The binder covers a largely helical surface of the ribonuclease VapC from a Flavobacteriales bacterium, where charged side chains mix with nonpolar patches and short loops. It is a 94-residue minibinder that meets this surface with four strands and a loop. All structures and binding changes here are computed predictions, not bench measurements.

Target sequence: MNGERIVVDTSALVDYAKGVPEVAARIEGFEAHISIITEIEFLAWPGMSEERMPDAHAFLREFYSTGISDSIRDLAALLKRNHKLKLPDAIIAATARHLKAPLLTRDKGFNRIAEQVEVRLV

Starting binder: GVEEEIELLSSEGNKKVYELFVRIKKGDVTDEFKIFFLLKKNSNGEWSVARVRVFAREITPESDGDFYYITPRISKEGKAKLSKRLLELAKSLN

Here is the predicted structure of the unmutated complex.
Amino acid sequence: MNGERIVVDTSALVDYAKGVPEVAARIEGFEAHISIITEIEFLAWPGMSEERMPDAHAFLREFYSTGISDSIRDLAALLKRNHKLKLPDAIIAATARHLKAPLLTRDKGFNRIAEQVEVRLV
Amino acid sequence: GVEEEIELLSSEGNKKVYELFVRIKKGDVTDEFKIFFLLKKNSNGEWSVARVRVFAREITPESDGDFYYITPRISKEGKAKLSKRLLELAKSLN
């Protein structure tokens, strides 16, 4: 391992891409992973132009991407059912749980699963 | 003109994260760069640059652009020269 693994959610990734230094400080020293859901949400972000799409793809390639395996599907269903998470959030949280890695996010709503996933707010 | 600011963002064990901010003003256009870089200390106690990520934007009278990722546009040689300079700058802060 090239360092401690973290999962970066969409909110934190967008702000990192904007160069927010407090977010950068929390990512740069880690092996950063993102869900395929976060990749989709990032590429679909309002204001993303066709001109900037190659840069967005190049940025995403800096991270380890995780799809939705059977394990992640089952974990996401459990988290969504037990904690009333929206589906994208449930998949992102399940990814962090599956990888046994903390979840870095700007969204305080993830605190409702803090007993299941180590939540790092930024 | 050219303005530069360097800031230590975090320091934990054998890792340090810095930001170098660069602003270059040419007439009514301003280019801004945010350069995040990771220093790691090896087993011999020597610090080196392990990663550099560069974001840029252009500011015109009509708009402040959003920052966007540009590291892949920098040549391998350019990245090496940048890393060497960043290490020197970080050492000058300590």

Each trial modifies the current lead, initially the starting binder, and is compared with it. Target residues are labelled as such; all others belong to the binder.

Trial 1 is L38G, in the third strand, where leucine rests against target E28 and G29. The variant underperforms in silico. Glycine makes no lasting contact, and nearby R51 loses its hydrogen bond to the target E28 backbone. Removing the side chain probably costs packing and loosens the strand.

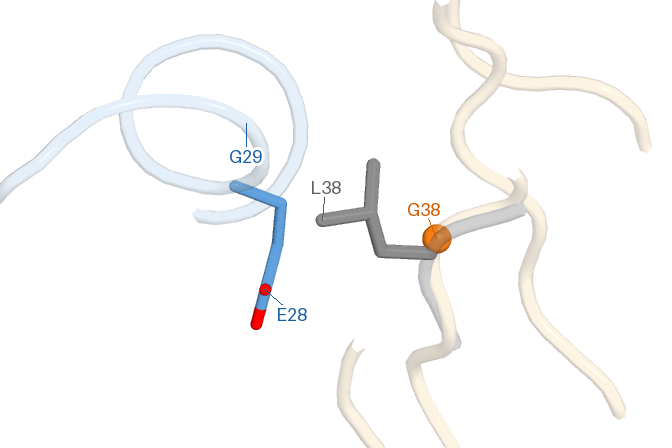
L38G beside target E28 and G29, with the old side chain gray, the new one orange and target residues blue. Each close-up shows one of several predicted models, with close polar atoms joined by dashes; the text counts only contacts that most of the models share.

Trial 2 combines L9Y and R53M. L9, in the first strand, lies on target P21 and A25; R53, in the fourth, hydrogen-bonds to target Y16 and forms salt bridges with target E28 and E62. Predicted affinity is far lower, and no reliable binding arrangement emerges. Methionine cannot pair with acids and tyrosine may crowd its site, so either could be responsible.

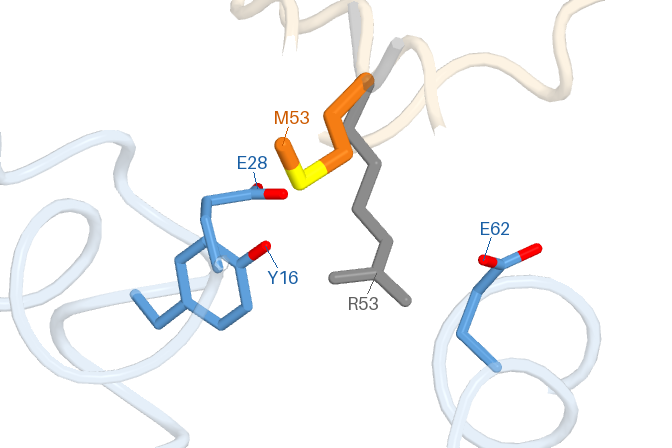
R53M laid onto the earlier pose, with target Y16, E28 and E62.

Trial 3 makes K15Q and E19D in the second strand. K15 lies against target G29 and hydrogen-bonds to its backbone, while E19 only grazes target P21. The pair underperforms badly in silico. The binder cannot be placed with confidence, leaving no contacts to explain why.

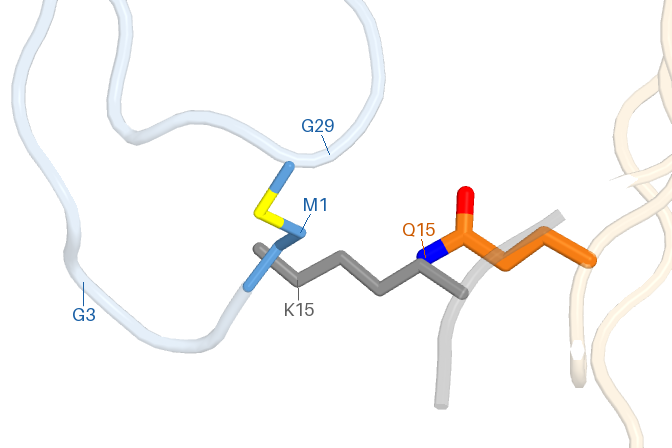
K15Q with target M1, G3 and G29.

Trial 4 is Y68F, at a loop tyrosine that leans on target R52. Predicted affinity is higher, and this becomes the current lead. Phenylalanine nestles among target A17, F42, M48, R52, D55 and A56. New hydrogen bonds also link the backbone of D66 to target R52, and the backbones of Y69 and target A17. Without its hydroxyl, the ring can probably settle into a largely nonpolar pocket.

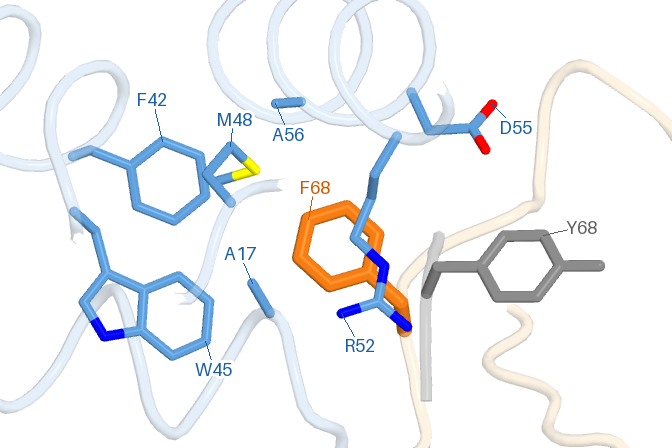
Y68F among target A17, F42, W45, M48, R52, D55 and A56.

Trial 5, R73F, replaces a loop arginine that forms a salt bridge with target D55. It underperforms by a wide margin in silico. Phenylalanine hardly reaches the aspartate, and F68 loses contact with target A17. The lost charge pair may contribute, but so may a disturbance of the loop.

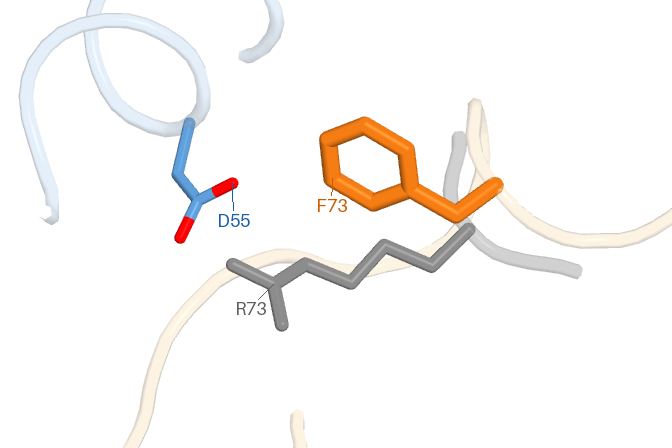
R73F near target D55.

Trial 6 pairs K15E, at the lysine bonded to target G29, with F55N, at a fourth-strand ring covering target Y16, A17, G19 and F59. Predicted affinity drops sharply. Glutamate scarcely touches the target, and asparagine retains only target G19. Lost aromatic packing and a negative charge near an acidic surface are both plausible causes.

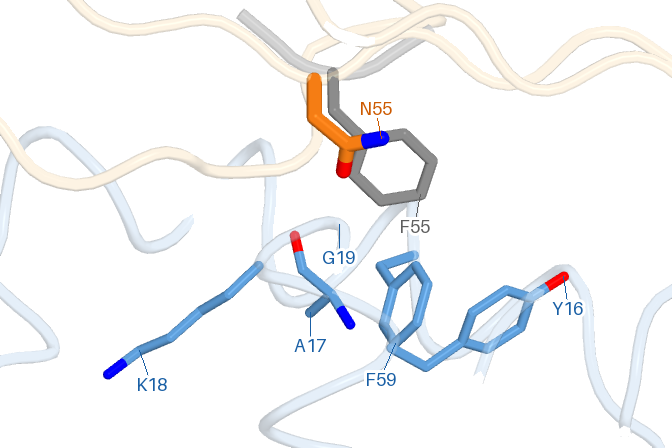
F55N with target Y16, A17, K18, G19 and F59.

Trial 7 changes that same ring with F55Y and adds R51S, where arginine grips target E28 through a salt bridge and a backbone hydrogen bond. Predicted affinity is about the same, and the lead is unchanged. Serine still hydrogen-bonds to target E28, while tyrosine bonds to the target Y16 backbone and contacts target A17, K18 and G19. Both may be adequate stand-ins, or a gain may offset a loss.

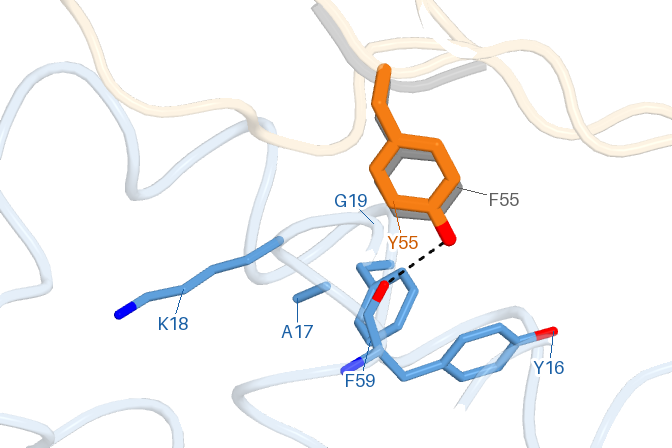
F55Y with target Y16, A17, K18, G19 and F59.

Trial 8 brings F67Y and Y69P to the loop. F67 brushes target A17 and K18; Y69 contacts target A58, F59 and E62, with hydrogen bonds to the A17 backbone and E62. The variant performs on a par with the lead in silico and is not kept. Y67 rests on target K18, and proline on target A17 and F59, perhaps compensating for the lost bonds. The R73 salt bridge also disappears, suggesting it is dispensable here.

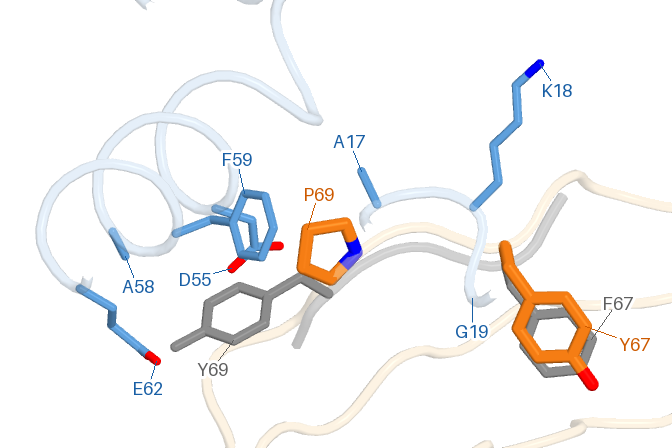
Y69P and F67Y with target A17, K18, A58, F59 and E62.

Trial 9 is F68T, at the ring seated in the pocket around target F42, M48 and A56. Predicted affinity is lower. Threonine only skims target R52 and D55, and the backbone hydrogen bonds of D66 and Y69 vanish. It is probably too small and polar to anchor the loop.

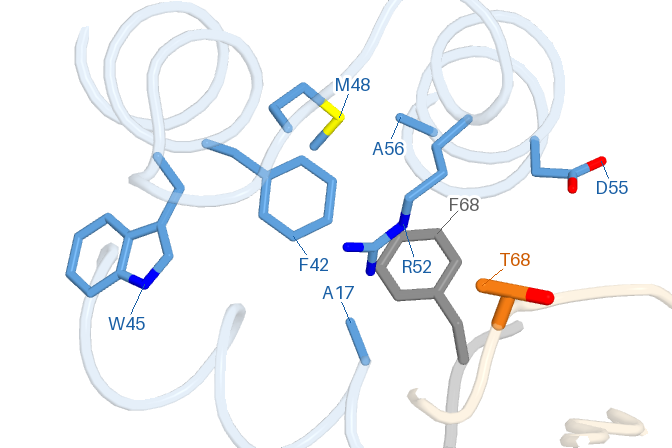
F68T among target A17, F42, M48, R52, D55 and A56.

Trial 10 combines S10A, at a first-strand serine grazing target A25, with T71R, at a loop threonine with no persistent target contact. The pair outperforms the lead in silico and replaces it. Alanine remains peripheral, but arginine forms a salt bridge and a backbone hydrogen bond with target D55 and lies against target A58, taking over contacts from R73 and P72. That makes T71R the likelier contributor, though neither substitution is tested alone.

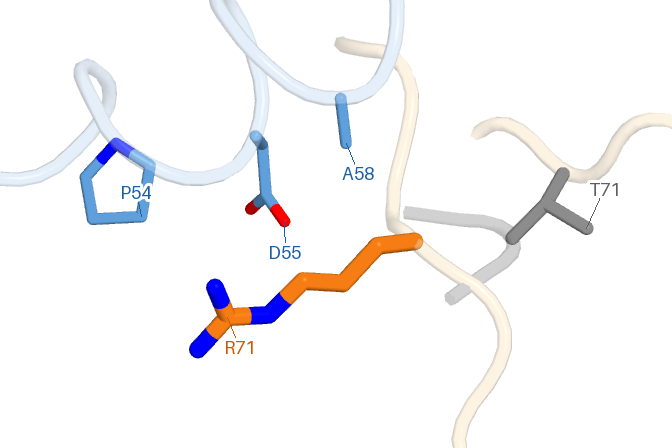
T71R with target P54, D55 and A58.

Trial 11 makes L9Q and K15N, at the leucine on target P21 and A25 and the lysine on target G29. Predicted affinity falls. Glutamine barely reaches its neighbours, and asparagine keeps the hydrogen bond to target G29 but not the packing. Thinner nonpolar contact at either site could account for this.

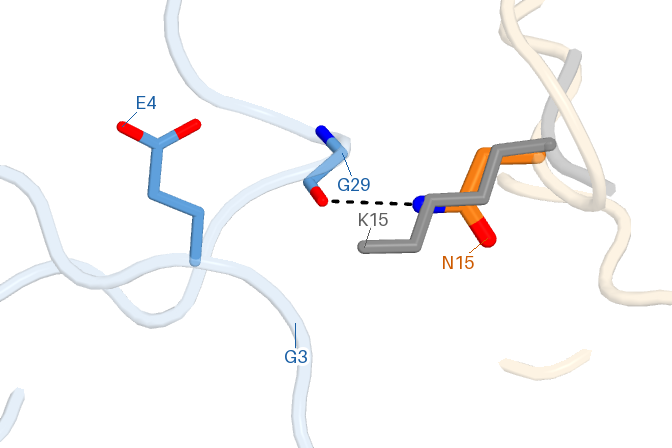
K15N with target G3, E4 and G29.

Trial 12, R51H with R53Y, replaces both arginines paired with target E28, of which R53 also binds target Y16 and E62. The variant underperforms heavily in silico. Histidine hydrogen-bonds to target E28 and tyrosine to target E62, but the salt bridges are gone, and F55 loses target Y16 and F59. Neutral hydrogen bonds seem a poor replacement for charge between these acids.

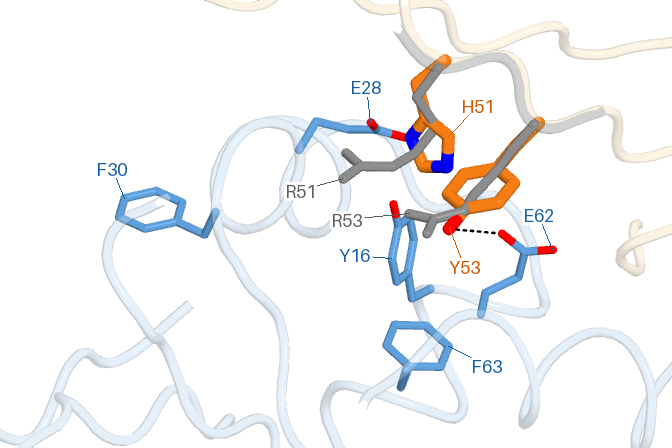
R53Y and R51H with target Y16, E28, F30, E62 and F63.

Trial 13 is E19N, at the glutamate on the fringe of target P21. Predicted affinity hardly moves, so the lead stays. Asparagine is just as marginal, suggesting that this charge contributes little.

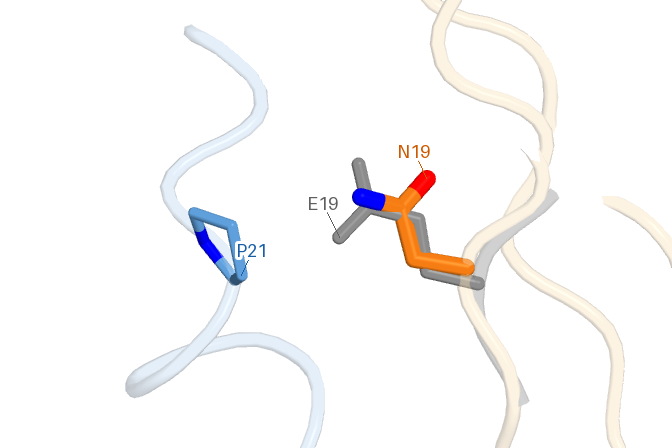
E19N near target P21.

Trial 14, F67H, alters a loop ring in only light contact with target A17, K18 and R52. Predicted affinity is much lower. The binder shifts, histidine just brushes target K18, and R53 loses part of its hold on target E62. The old ring's sparse contacts do not explain so large an effect; it may help shape the loop.

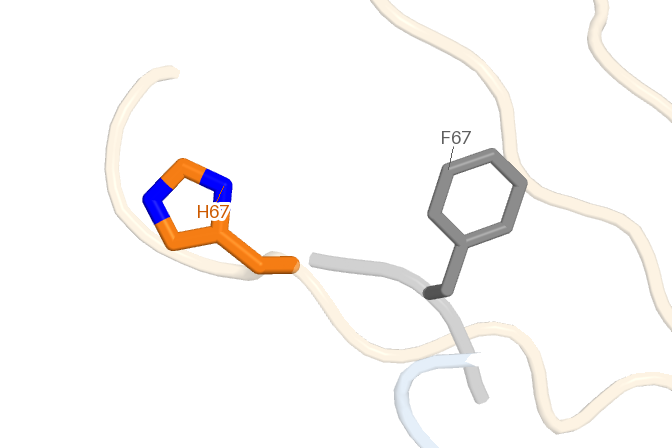
F67H, with the old binder laid onto the new pose and no target residue close enough to draw.

Trial 15 pairs Y69P with R71K. Y69 hydrogen-bonds to target A17 and E62 and touches target A58 and F59, while R71 holds target D55 and A58. The result strongly underperforms in silico. Proline again meets target A17 and F59, but lysine barely reaches target D55. Because Y69P was tolerated in trial 8, suspicion falls on losing arginine's reach and bonding geometry, although the lead and accompanying substitution differ.

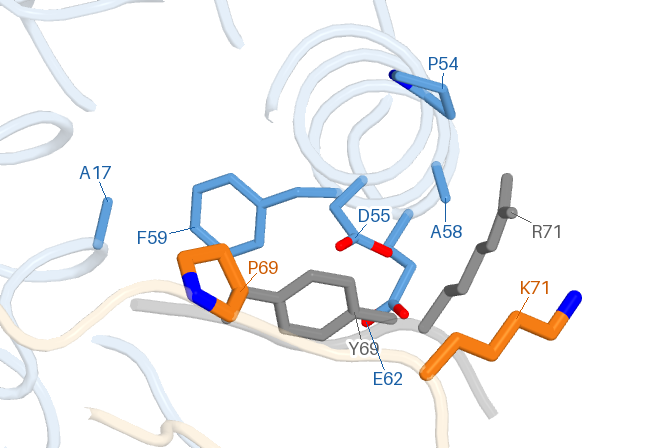
Y69P and R71K with target A17, D55, A58, F59 and E62.

Trial 16 makes L9M, at the leucine on target P21 and A25, and R53N, at the arginine spanning target Y16, E28 and E62. Predicted affinity is far lower. Methionine keeps only target P21; asparagine hydrogen-bonds to target Y16 and E28 but loses E62. The short, neutral side chain probably cannot bridge the acids, though L9M may share the blame.

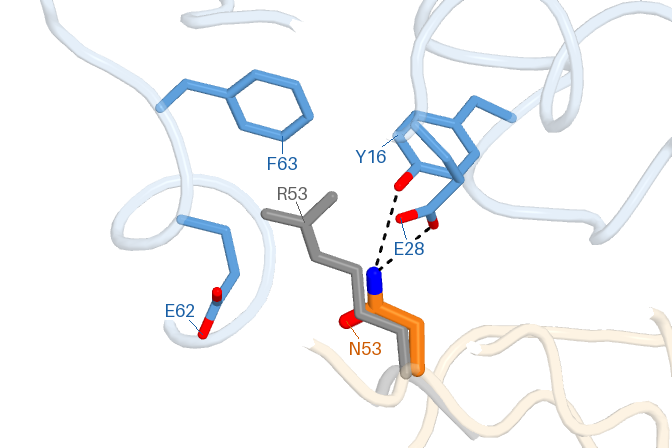
R53N with target Y16, E28, E62 and F63.

Trial 17 is R71W, at the arginine bound to target D55 and A58. It underperforms severely in silico. Tryptophan loses both partners and merely grazes target E62, while R73 ends up near the like-charged target R52. This single substitution supports the inference that arginine's pairing with target D55 matters.

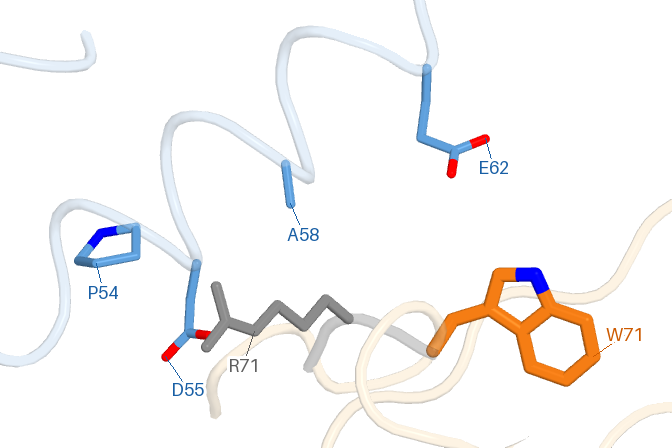
R71W with target P54, D55, A58 and E62.

Trial 18 combines L38A and R51H, at the leucine on target E28 and G29 and an arginine bonded to target E28. Predicted affinity is essentially level, and the pair is not adopted. Alanine still touches target E28, histidine makes little contact, and K15 and K40 bond to the backbone of target E28 and G29, respectively. These may compensate, and the result points toward R53Y as the main problem in trial 12.

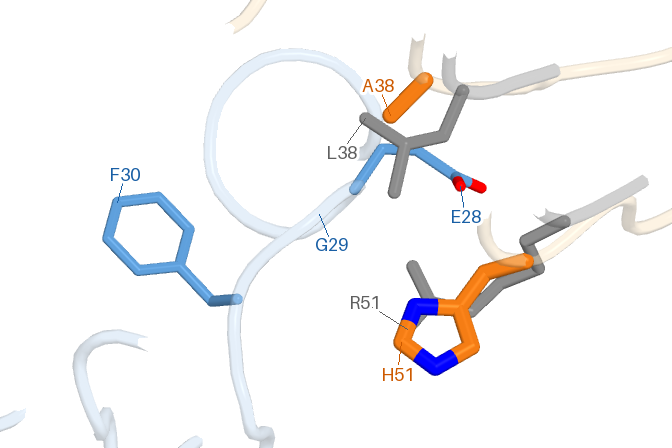
R51H and L38A with target E28, G29 and F30.

Trial 19 is D66E, at a loop aspartate whose backbone hydrogen-bonds to target R52. It ties with the lead in silico and is not kept. Glutamate forms a salt bridge with that arginine instead, apparently an even exchange.

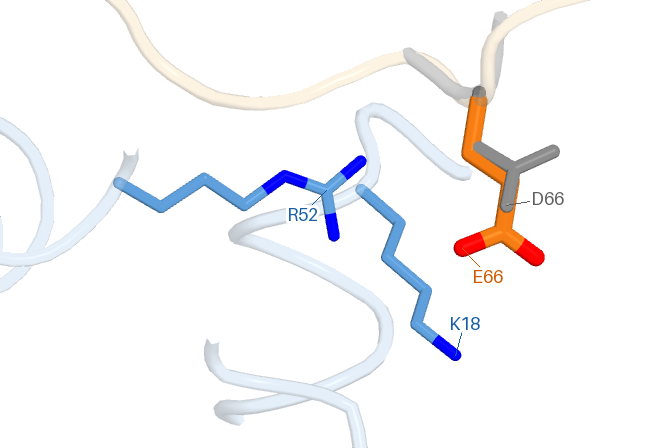
D66E with target K18 and R52.

The best design comes from trial 10 and carries S10A, Y68F and T71R. It far outperforms the starting binder in silico, and its interface is predicted with confidence.

Final binder: GVEEEIELLASEGNKKVYELFVRIKKGDVTDEFKIFFLLKKNSNGEWSVARVRVFAREITPESDGDFFYIRPRISKEGKAKLSKRLLELAKSLN

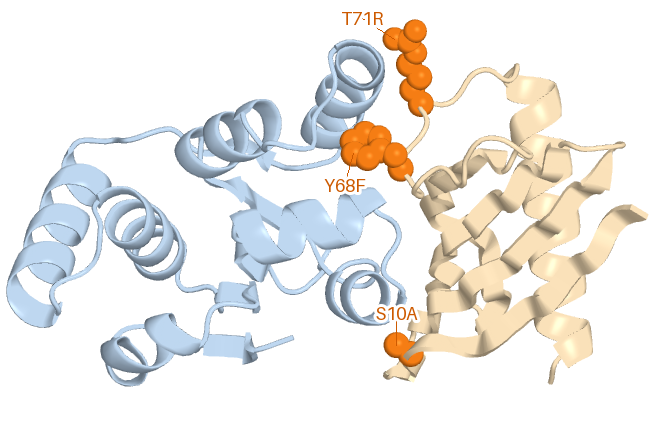
The final complex, with the target pale blue, the binder pale orange and side chains that differ from the start as orange spheres.

For this target, the predictions favor nonpolar anchors flanked by arginines that reach its acids. Position 68 prefers phenylalanine to tyrosine or threonine in the pocket by target A17, M48 and A56. Position 71 favors arginine against target D55, and position 53 favors arginine between target E28 and E62, although R53 was only changed alongside other residues. Paired trials also support an aromatic ring at 55 over target Y16 and A17, leucine at 9 on target P21 and A25, and lysine at 15 by target G29.

There appears to be more freedom at 51, and for E19N and D66E. The predictions argue against glycine at 38, histidine at 67, tryptophan at 71 and phenylalanine at 73, and against assuming that a residue with little target contact is safe to change.